Q: The target is an acyl-CoA thioesterase from Chloroflexota: MYSHESLIRVRYAETDAMGVVHHSSYIVWFELARTDWLEARGYSYAEFEATGYYLVVTEIGARYLRPARYGHDVIVRATLTEPRSRGLRYDYEVRHGGTQEVLITGFSRHILTDHQGNIRKFPAYMWETLQGPKET

The starting nanobody is: QVQLVESGGGLVQAGDSLRLSCAASGRLSSNYALGWFRQAPGKERERVASISLRSGGTDYADSVKGRFTISRDNAKRTLYLQMNTLKPEDTAVYYCAAINFFAAAYWGQGTQVTVSS

A model of the two together, with the target as the first chain:
């Protein structure tokens, strides 16, 4: 399964003067959700990077349907999609934890680089994981 | 548990060849690759080469492409790194690893390769 859900309690520092979550805070939440998926499996971006690669964000978008507010609990789902030879995409959904109403949708696009910043194709073992059957 | 034991390191002169071996024990799913990494004093560990257990597909760092060859012997459960045309900058501790895209890696203890000018 290439999806993971993260629970976030909205903090005052993430909101504007009206108690509404600032639009940029969702970008941070998207990254948190990607990180949480790896950490729940006992793996980290640091361990991934130690194998000689970075996943570098090239594009982010968000659609703001309804605001999250100070005091809300929200659920952020990150889903890995659209693997390409040199990159991949995540889709995101932020919903209210109590009502389950969808608040924000978004995406990010990523490329694979080495530590010198050169764009790389996924090595065979990574590509096979991205193209193969779901986890056994 | 997976255990990885490197051997074949040593002191050689620039231009020489050397072959490293890595004995793998324990069970690994076909989603893993085997690989070689190296770390010179004062530098970050860097990838050298990898080979997929599923397909046999290989990948090399630019600095070693054309000079180094990764291979494995399925019957002996052994990973090799053939290192030709060695340079002083290849001096490092070489680590065998079992690596995966979404799961923890296993690392060997390392073997020293020293290339004198």
């Amino acid at each position: 399964m290439y999806s993971h859900e993260s629970l976030i309690r909205v903090r005052y520092a993430e909101t504007d003067a009206m108690g509404v979550v600032h639009h940029s805070s969702y970008i941070v939440w998207f990254e948190l959700a990607r990180t949480d998926w790896l950490e729940a499996r006992g793996y980290s971006y640091a361990e991934f990077e130690a194998t000689g690669y970075y996943l570098v964000v090239t594009e982010i978008g968000a659609r703001y349907l309804r605001p999250a507010r100070y005091g809300h609990d929200v659920i952020v789902r990150a889903t890995l999609t659209e693997p390409r030879s040199r990159g991949l995409r995540y889709d995101y959904e932020v919903r209210h934890g109590g009502t389950q109403e969808v608040l924000i949708t978004g995406f990010s696009r990523h490329i694979l680089t080495d530590h010198q910043g050169n764009i790389r194709k996924f090595p065979a073992y990574m590509w096979e994981t991205l193209q193969g059957p779901k986890e056994t | 548990q997976v255990q990885l034991v490197e051997s074949g390191g040593g002191l050689v002169q620039a231009g020489d060849s050397l072959r490293l071996s890595c004995a793998a024990s324990g069970r690994l799913s076909s989603n893993y690759a085997l690989g070689w990494f190296r770390q010179a004093p004062g530098k970050e560990r860097e990838r050298v080469a990898s080979i997929s257990l599923r397909s046999g597909g290989t990948d090399y760092a630019d600095s070693v492409k054309g000079r180094f060859t990764i291979s494995r012997d399925n019957a002996k459960r052994t990973l090799y790194l053939q290192m030709n045309t060695l340079k002083p900058e290849d001096t490092a501790v070489y680590y065998c690893a079992a690596i995966n895209f979404f799961a923890a890696a296993y690392w060997g203890q390392g073997t020293q390769v020293t290339v004198s000018s």

Where do they meet?

A: At a largely helical target surface including W37, L38, F48, Y125 and E128. Each chain is numbered sequentially, without antibody numbering. Every structure and effect here comes from computational prediction, not measurement.

Q: Binder S55 hydrogen-bonds to target E128, F101 sits against target F48 and M126, and F102 against target W37 and L38. Should S55G, F101I and F102G together be avoided?

A: Yes, predicted binding drops sharply, with no reliable pose. Losing both rings and the hydroxyl probably removes too much contact.

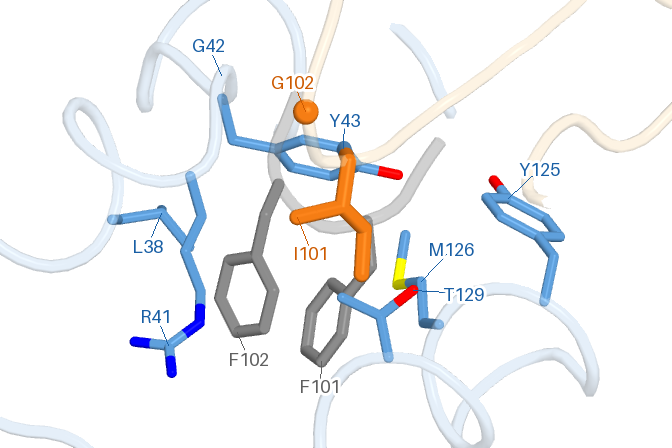
F101I and F102G, old side chains gray and new orange, with target L38, Y43 and M126 in blue. Dashes in these pictures mark polar contacts in a single prediction; the description keeps to bonds found in a majority of the models.

Q: Before I order S55P, F101P and F102I at those same positions, do they hurt binding?

A: Yes, predicted binding suffers badly, and placement is uncertain. The prolines may distort CDR2 and CDR3.

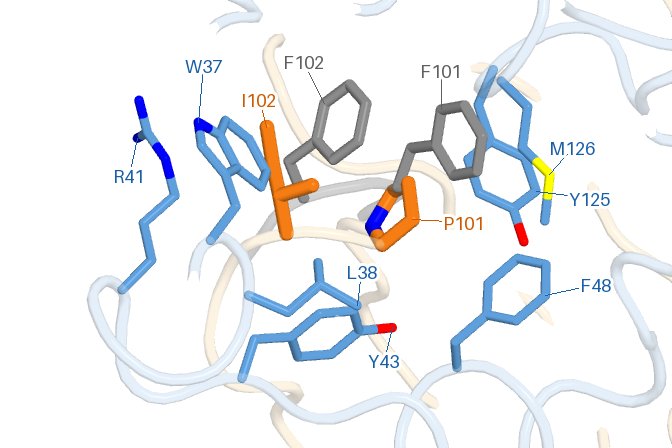
F102I and F101P overlaid on the parent pose, near target W37, F48 and M126.

Q: Binder S52 touches target Y125 and, like S55, hydrogen-bonds to target E128; A103 grazes target Y43. How does the S52Y, S55R, A103Y variant rank against the parent sequence?

A: Far below in predicted binding, without a dependable pose. Bulky replacements may not fit where the serines sit.

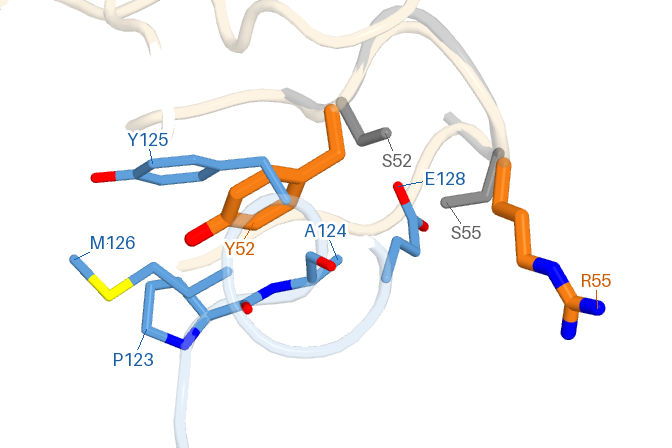
S52Y and S55R overlaid on the parent pose, near target Y125 and E128.

Q: Binder N31 skims target T129, I99 meets target T51 and Y125, and F101 meets target M126. With N31H, I99P and F101Y, which way would binding move?

A: Steeply downward, the prediction suggests, with no clear docking. Proline may bend CDR3, and tyrosine's hydroxyl may suit its greasy surroundings poorly.

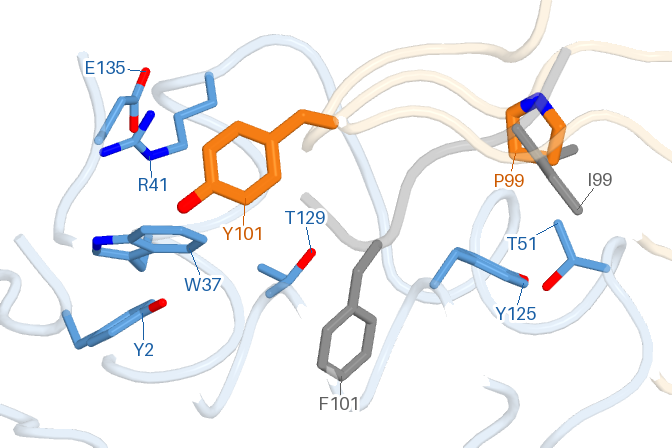
F101Y and I99P overlaid on the parent pose, near target T51, Y125 and T129.

Q: Binder N31 and A103 make only glancing contact, while F102 rests on target W37 and L38. Should I avoid N31Y, F102V and A103R?

A: Yes, computed binding falls heavily, and the pose is unresolved. Valine may be too short to replace the ring.

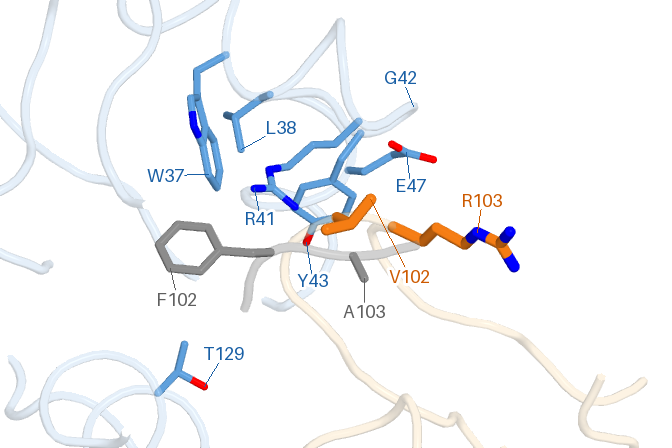
F102V and A103R overlaid on the parent pose, near target W37, L38 and Y43.

Q: Binder S52 bonds to target E128, D59 to target A124's backbone, and A104 brushes target Y43. Before I order S52W, D59G and A104T, do they hurt?

A: Yes, predicted binding suffers greatly. No trustworthy pose emerges, perhaps because those CDR2 hydrogen bonds are forfeited.

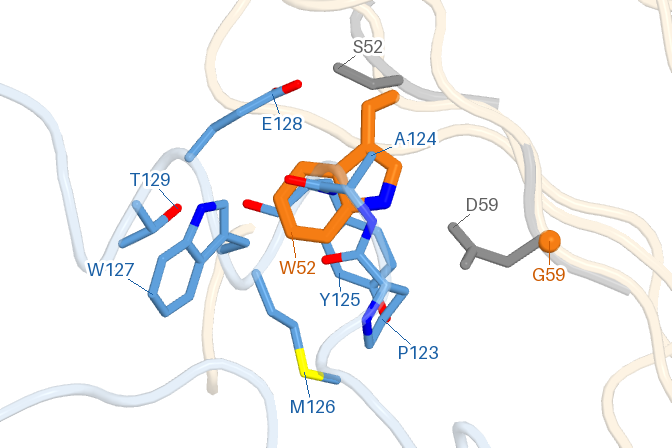
S52W and D59G overlaid on the parent pose, near target P123, A124 and E128.

Q: Binder S52 lies against target Y125, G57 grazes target A124, and F102 meets target L38. Where does S52R, G57L, F102Y rank?

A: Far below the parent sequence in predicted binding, with no settled placement. Crowding around CDR2 or burial of the new hydroxyl could be responsible.

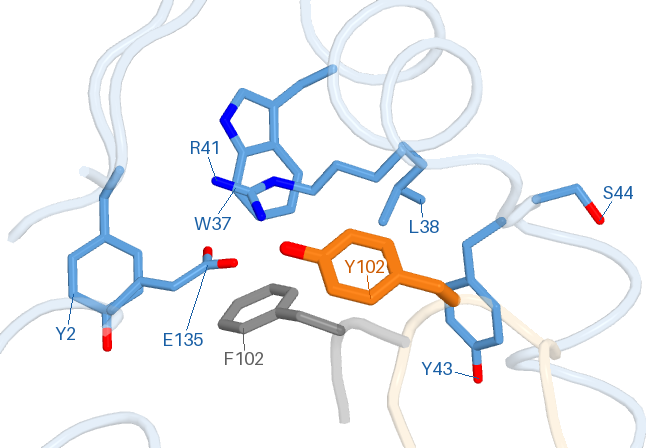
F102Y overlaid on the parent pose, near target W37, L38 and Y43.

Q: Binder A33 in CDR1 touches target Y125, F102 touches target W37, and A104 skims target Y43. Given A33W, F102W and A104K, where would binding go?

A: Far downward, as modelled, leaving the pose doubtful. The tryptophans may need more room than exists.

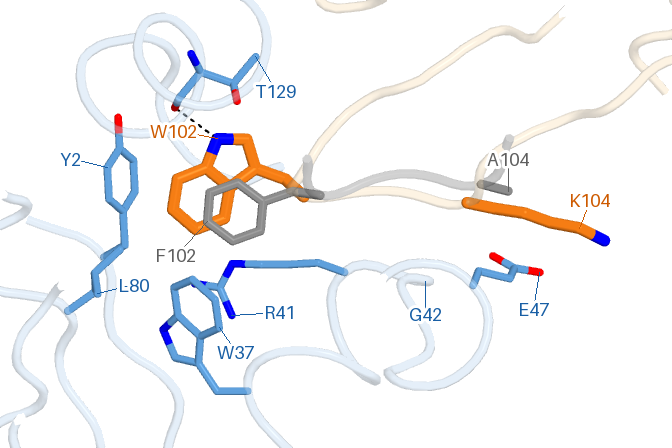
F102W and A104K with target W37, R41 and E47.

Q: Binder A33 meets target Y125, N100 brushes target Y43 and Y125, and F101 contacts target F48, F122, M126, T129 and L130. Should A33G, N100R and F101L be avoided?

A: No, they boost predicted binding, and this variant becomes the parent sequence. Binder L101 keeps those partners except target F122, while G33 and R100 make little contact. Binder S50 gains target Y125, S52 gains target A124, and F102 trades target T129 for Y43. Smaller residues at 33 and 101 may let the surfaces settle closer, provided their shapes fit, though no mutation is isolated.

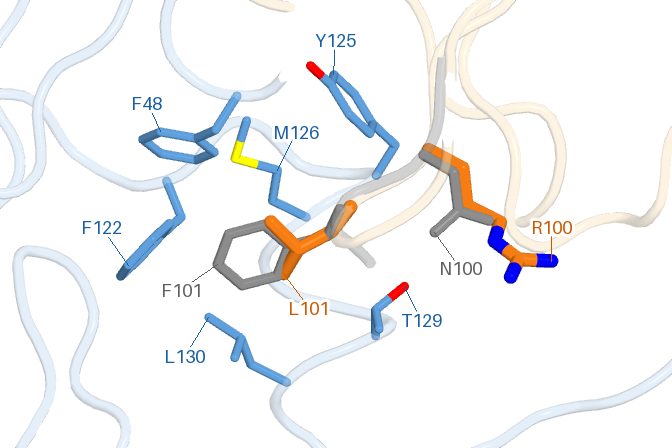
F101L and N100R with target F48, Y125, M126 and L130.

Q: Binder S30 has no stable partner, S50 touches target Y125, and F102 nestles among target W37, L38 and Y43. Before I order S30H, S50I and F102L, do they hurt?

A: Yes, expected binding suffers severely, with no convincing pose. Isoleucine may crowd target Y125, and leucine lacks phenylalanine's flat face.

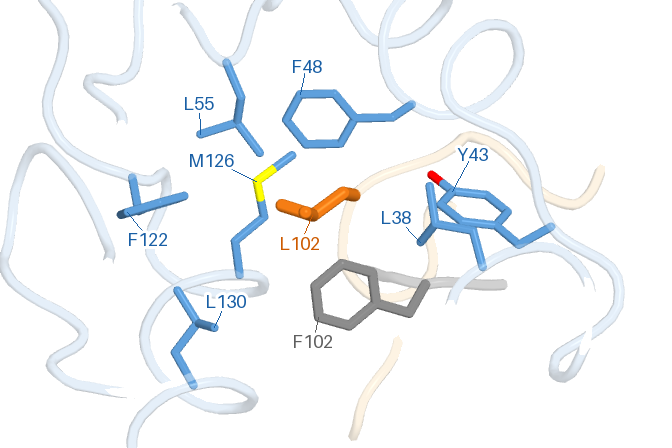
F102L overlaid on the parent pose, near target L38, Y43 and F48.

Q: Binder S52 hydrogen-bonds to target E128, D59 now to target Y53, and L101 meets target M126. How does S52L, D59E, L101E rank?

A: Far below the parent sequence in predicted binding, with placement unclear. Burying a charge at 101 is probably costly, as is losing the serine hydroxyl.

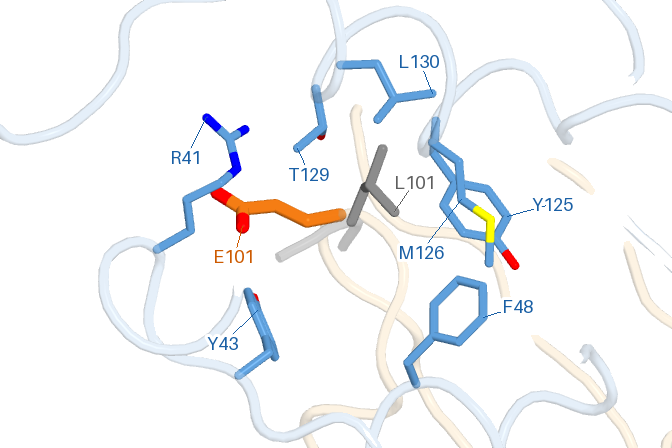
L101E with target F48, M126 and L130.

Q: In CDR2, binder S50 rests on target Y125, S55 hydrogen-bonds to target E128, and G57 skims target A124. With S50Y, S55T and G57A, which way would binding move?

A: Sharply downward in the prediction, with no credible pose. Each mutation adds bulk, which this closely fitted loop may lack room for.

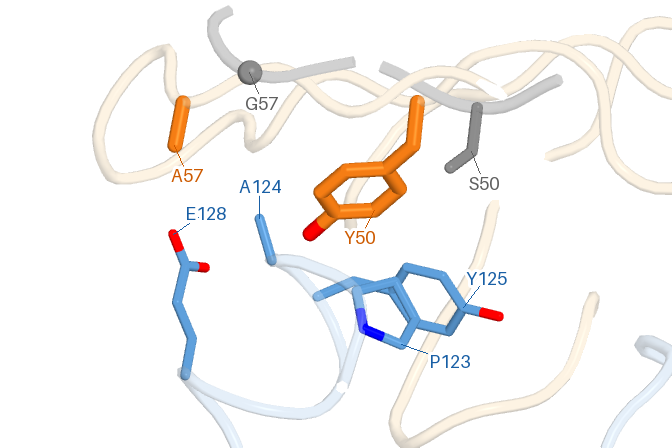
S50Y and G57A with target A124, Y125 and E128.

Q: Binder S29 grazes target T136, D59 contacts target Y53 and P123, and L101 meets target L130. Should S29V, D59T and L101I be avoided?

A: Yes, predicted binding drops steeply, without a reliable pose. Threonine may not reach target Y53, and isoleucine, branching nearer the backbone than leucine, may fit poorly.

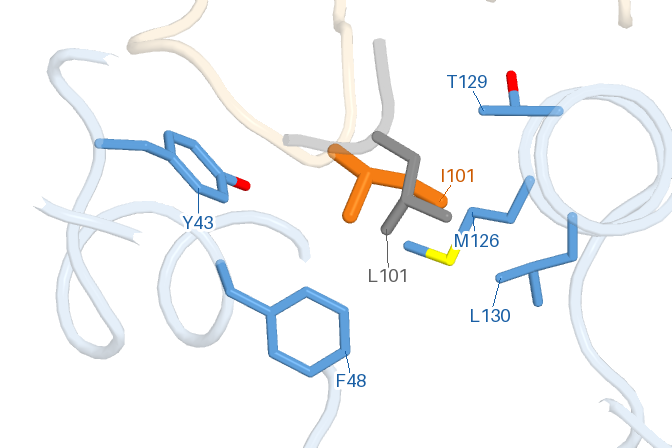
L101I overlaid on the parent pose, near target F48, M126 and L130.

Q: Binder R54 lies against target E128, I99 against target Y125, and A103 brushes target Y43. Before I order R54K, I99L and A103S, do they hurt?

A: No, they help predicted binding, and this variant becomes the parent sequence. Binder K54 only grazes target E128, L99 keeps target Y125, and S103 settles against target Y43 and E47. Binder R100 now hydrogen-bonds to target R41's backbone and joins L101 in contacting target Y43, although L101 loses target F48 and F102 loses target L80. A small polar residue may suit the edge beside target E47, and CDR3 seems to reseat, but the credit cannot be divided among the mutations.

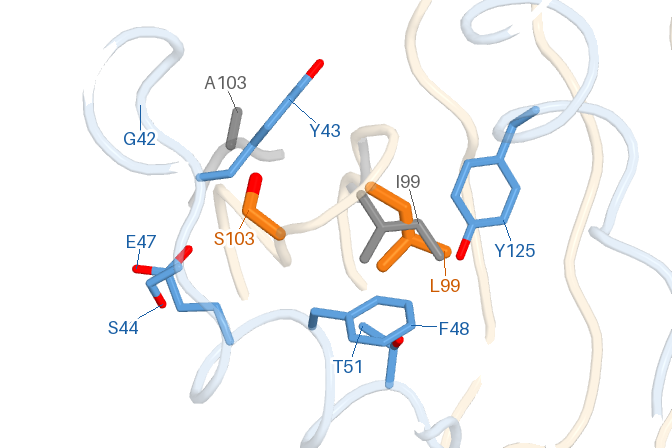
A103S and I99L, with the old binder overlaid on the new pose, near target Y43, E47 and Y125.

Q: Binder G33 skims target Y125, and A104 skims target E47 and T51. Binder F102 sits among target W37, L38, Y43, F48 and L55, with a backbone hydrogen bond to target S44. How does G33K, F102Y, A104S rank?

A: Far below the parent sequence in predicted binding, with uncertain placement. Lysine may crowd target Y125, and the hydrophobic pocket may not accommodate tyrosine's hydroxyl.

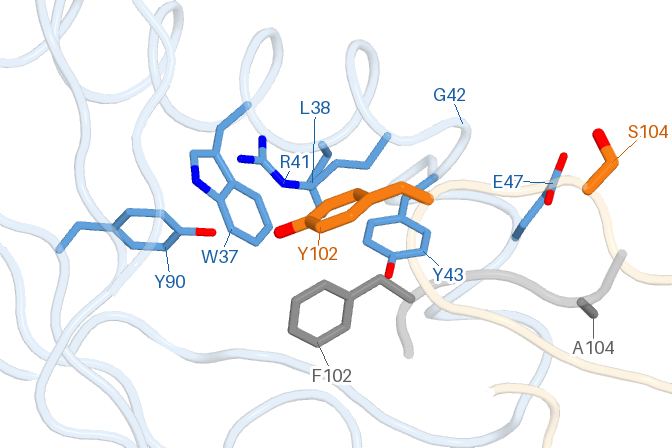
F102Y and A104S overlaid on the parent pose, near target W37, L38, Y43 and E47.

Q: Binder N31 and G33 lightly touch target Y125, and G57 grazes target A124. With N31T, G33N and G57N, where would binding go?

A: Far downward, as computed. Binder T31 has no stable contact, N33 rests on target Y125, and N57 hydrogen-bonds to target E128. Those gains do not explain the drop. However, binder F102 loses its bond to target S44, and S103 leaves target Y43, so the added bulk may unseat CDR3.

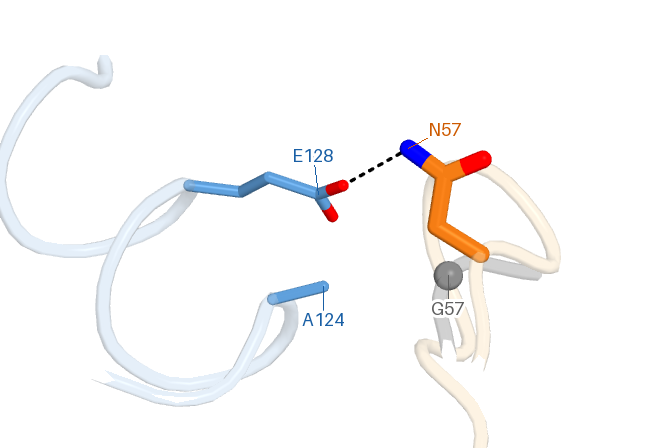
G57N with target A124 and E128.

Q: Binder K54 brushes target E128, L101 meets target Y43, M126, T129 and L130, and F102 fills its pocket. Should K54Y, L101W and F102I be avoided?

A: Yes, predicted binding falls heavily. Binder Y54 leans on target E128, and W101 adds target L38. Binder I102 contacts target Y43, F48 and M126 but gives up W37, L38, L55 and the S44 bond. That loss probably outweighs the gains.

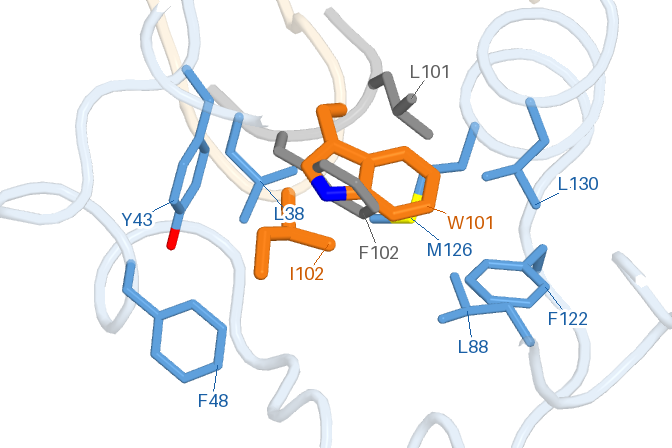
F102I and L101W with target L38, Y43, F48 and M126.

Q: Which variant is best overall?

A: The one carrying A33G, R54K, I99L, N100R, F101L and A103S, with a confidently modelled interface and far better predicted binding than the start. Its sequence is: QVQLVESGGGLVQAGDSLRLSCAASGRLSSNYGLGWFRQAPGKERERVASISLKSGGTDYADSVKGRFTISRDNAKRTLYLQMNTLKPEDTAVYYCAALRLFSAAYWGQGTQVTVSS

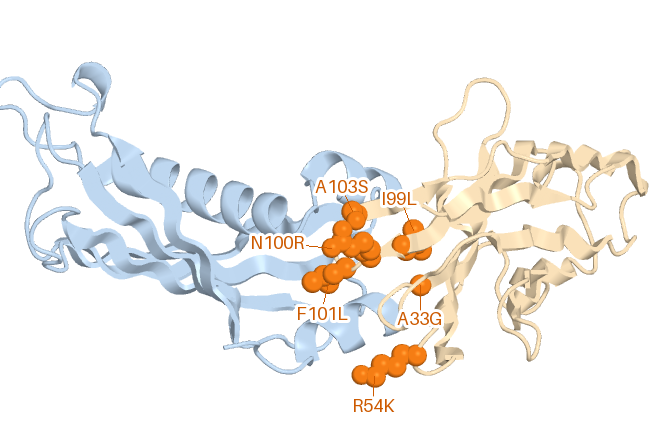
The final complex, target pale blue and binder pale orange, with side chains that differ from the start as orange spheres.

Q: What does this target want from a binder?

A: The predictions favor a hydrophobic CDR3 anchor: phenylalanine at 102 among target W37, L38, Y43, F48 and L55, leucine at 101 against target M126 and L130, and leucine at 99 on target Y125. Binder R100 and S103 supply a polar rim around target Y43.

They also favor small residues at binder 33, 50 and 57, and serines at 52 and 55 hydrogen-bonding to target E128. Binder D59 rests on target P123. In the unvaried framework, F37 meets target T51, R47 bonds to target Y53, and D62 forms a salt bridge with target R120.

They disfavor replacing binder F102, enlarging those small residues, adding loop prolines or placing a charge at 101. Because mutations always come in groups, each preference remains an inference.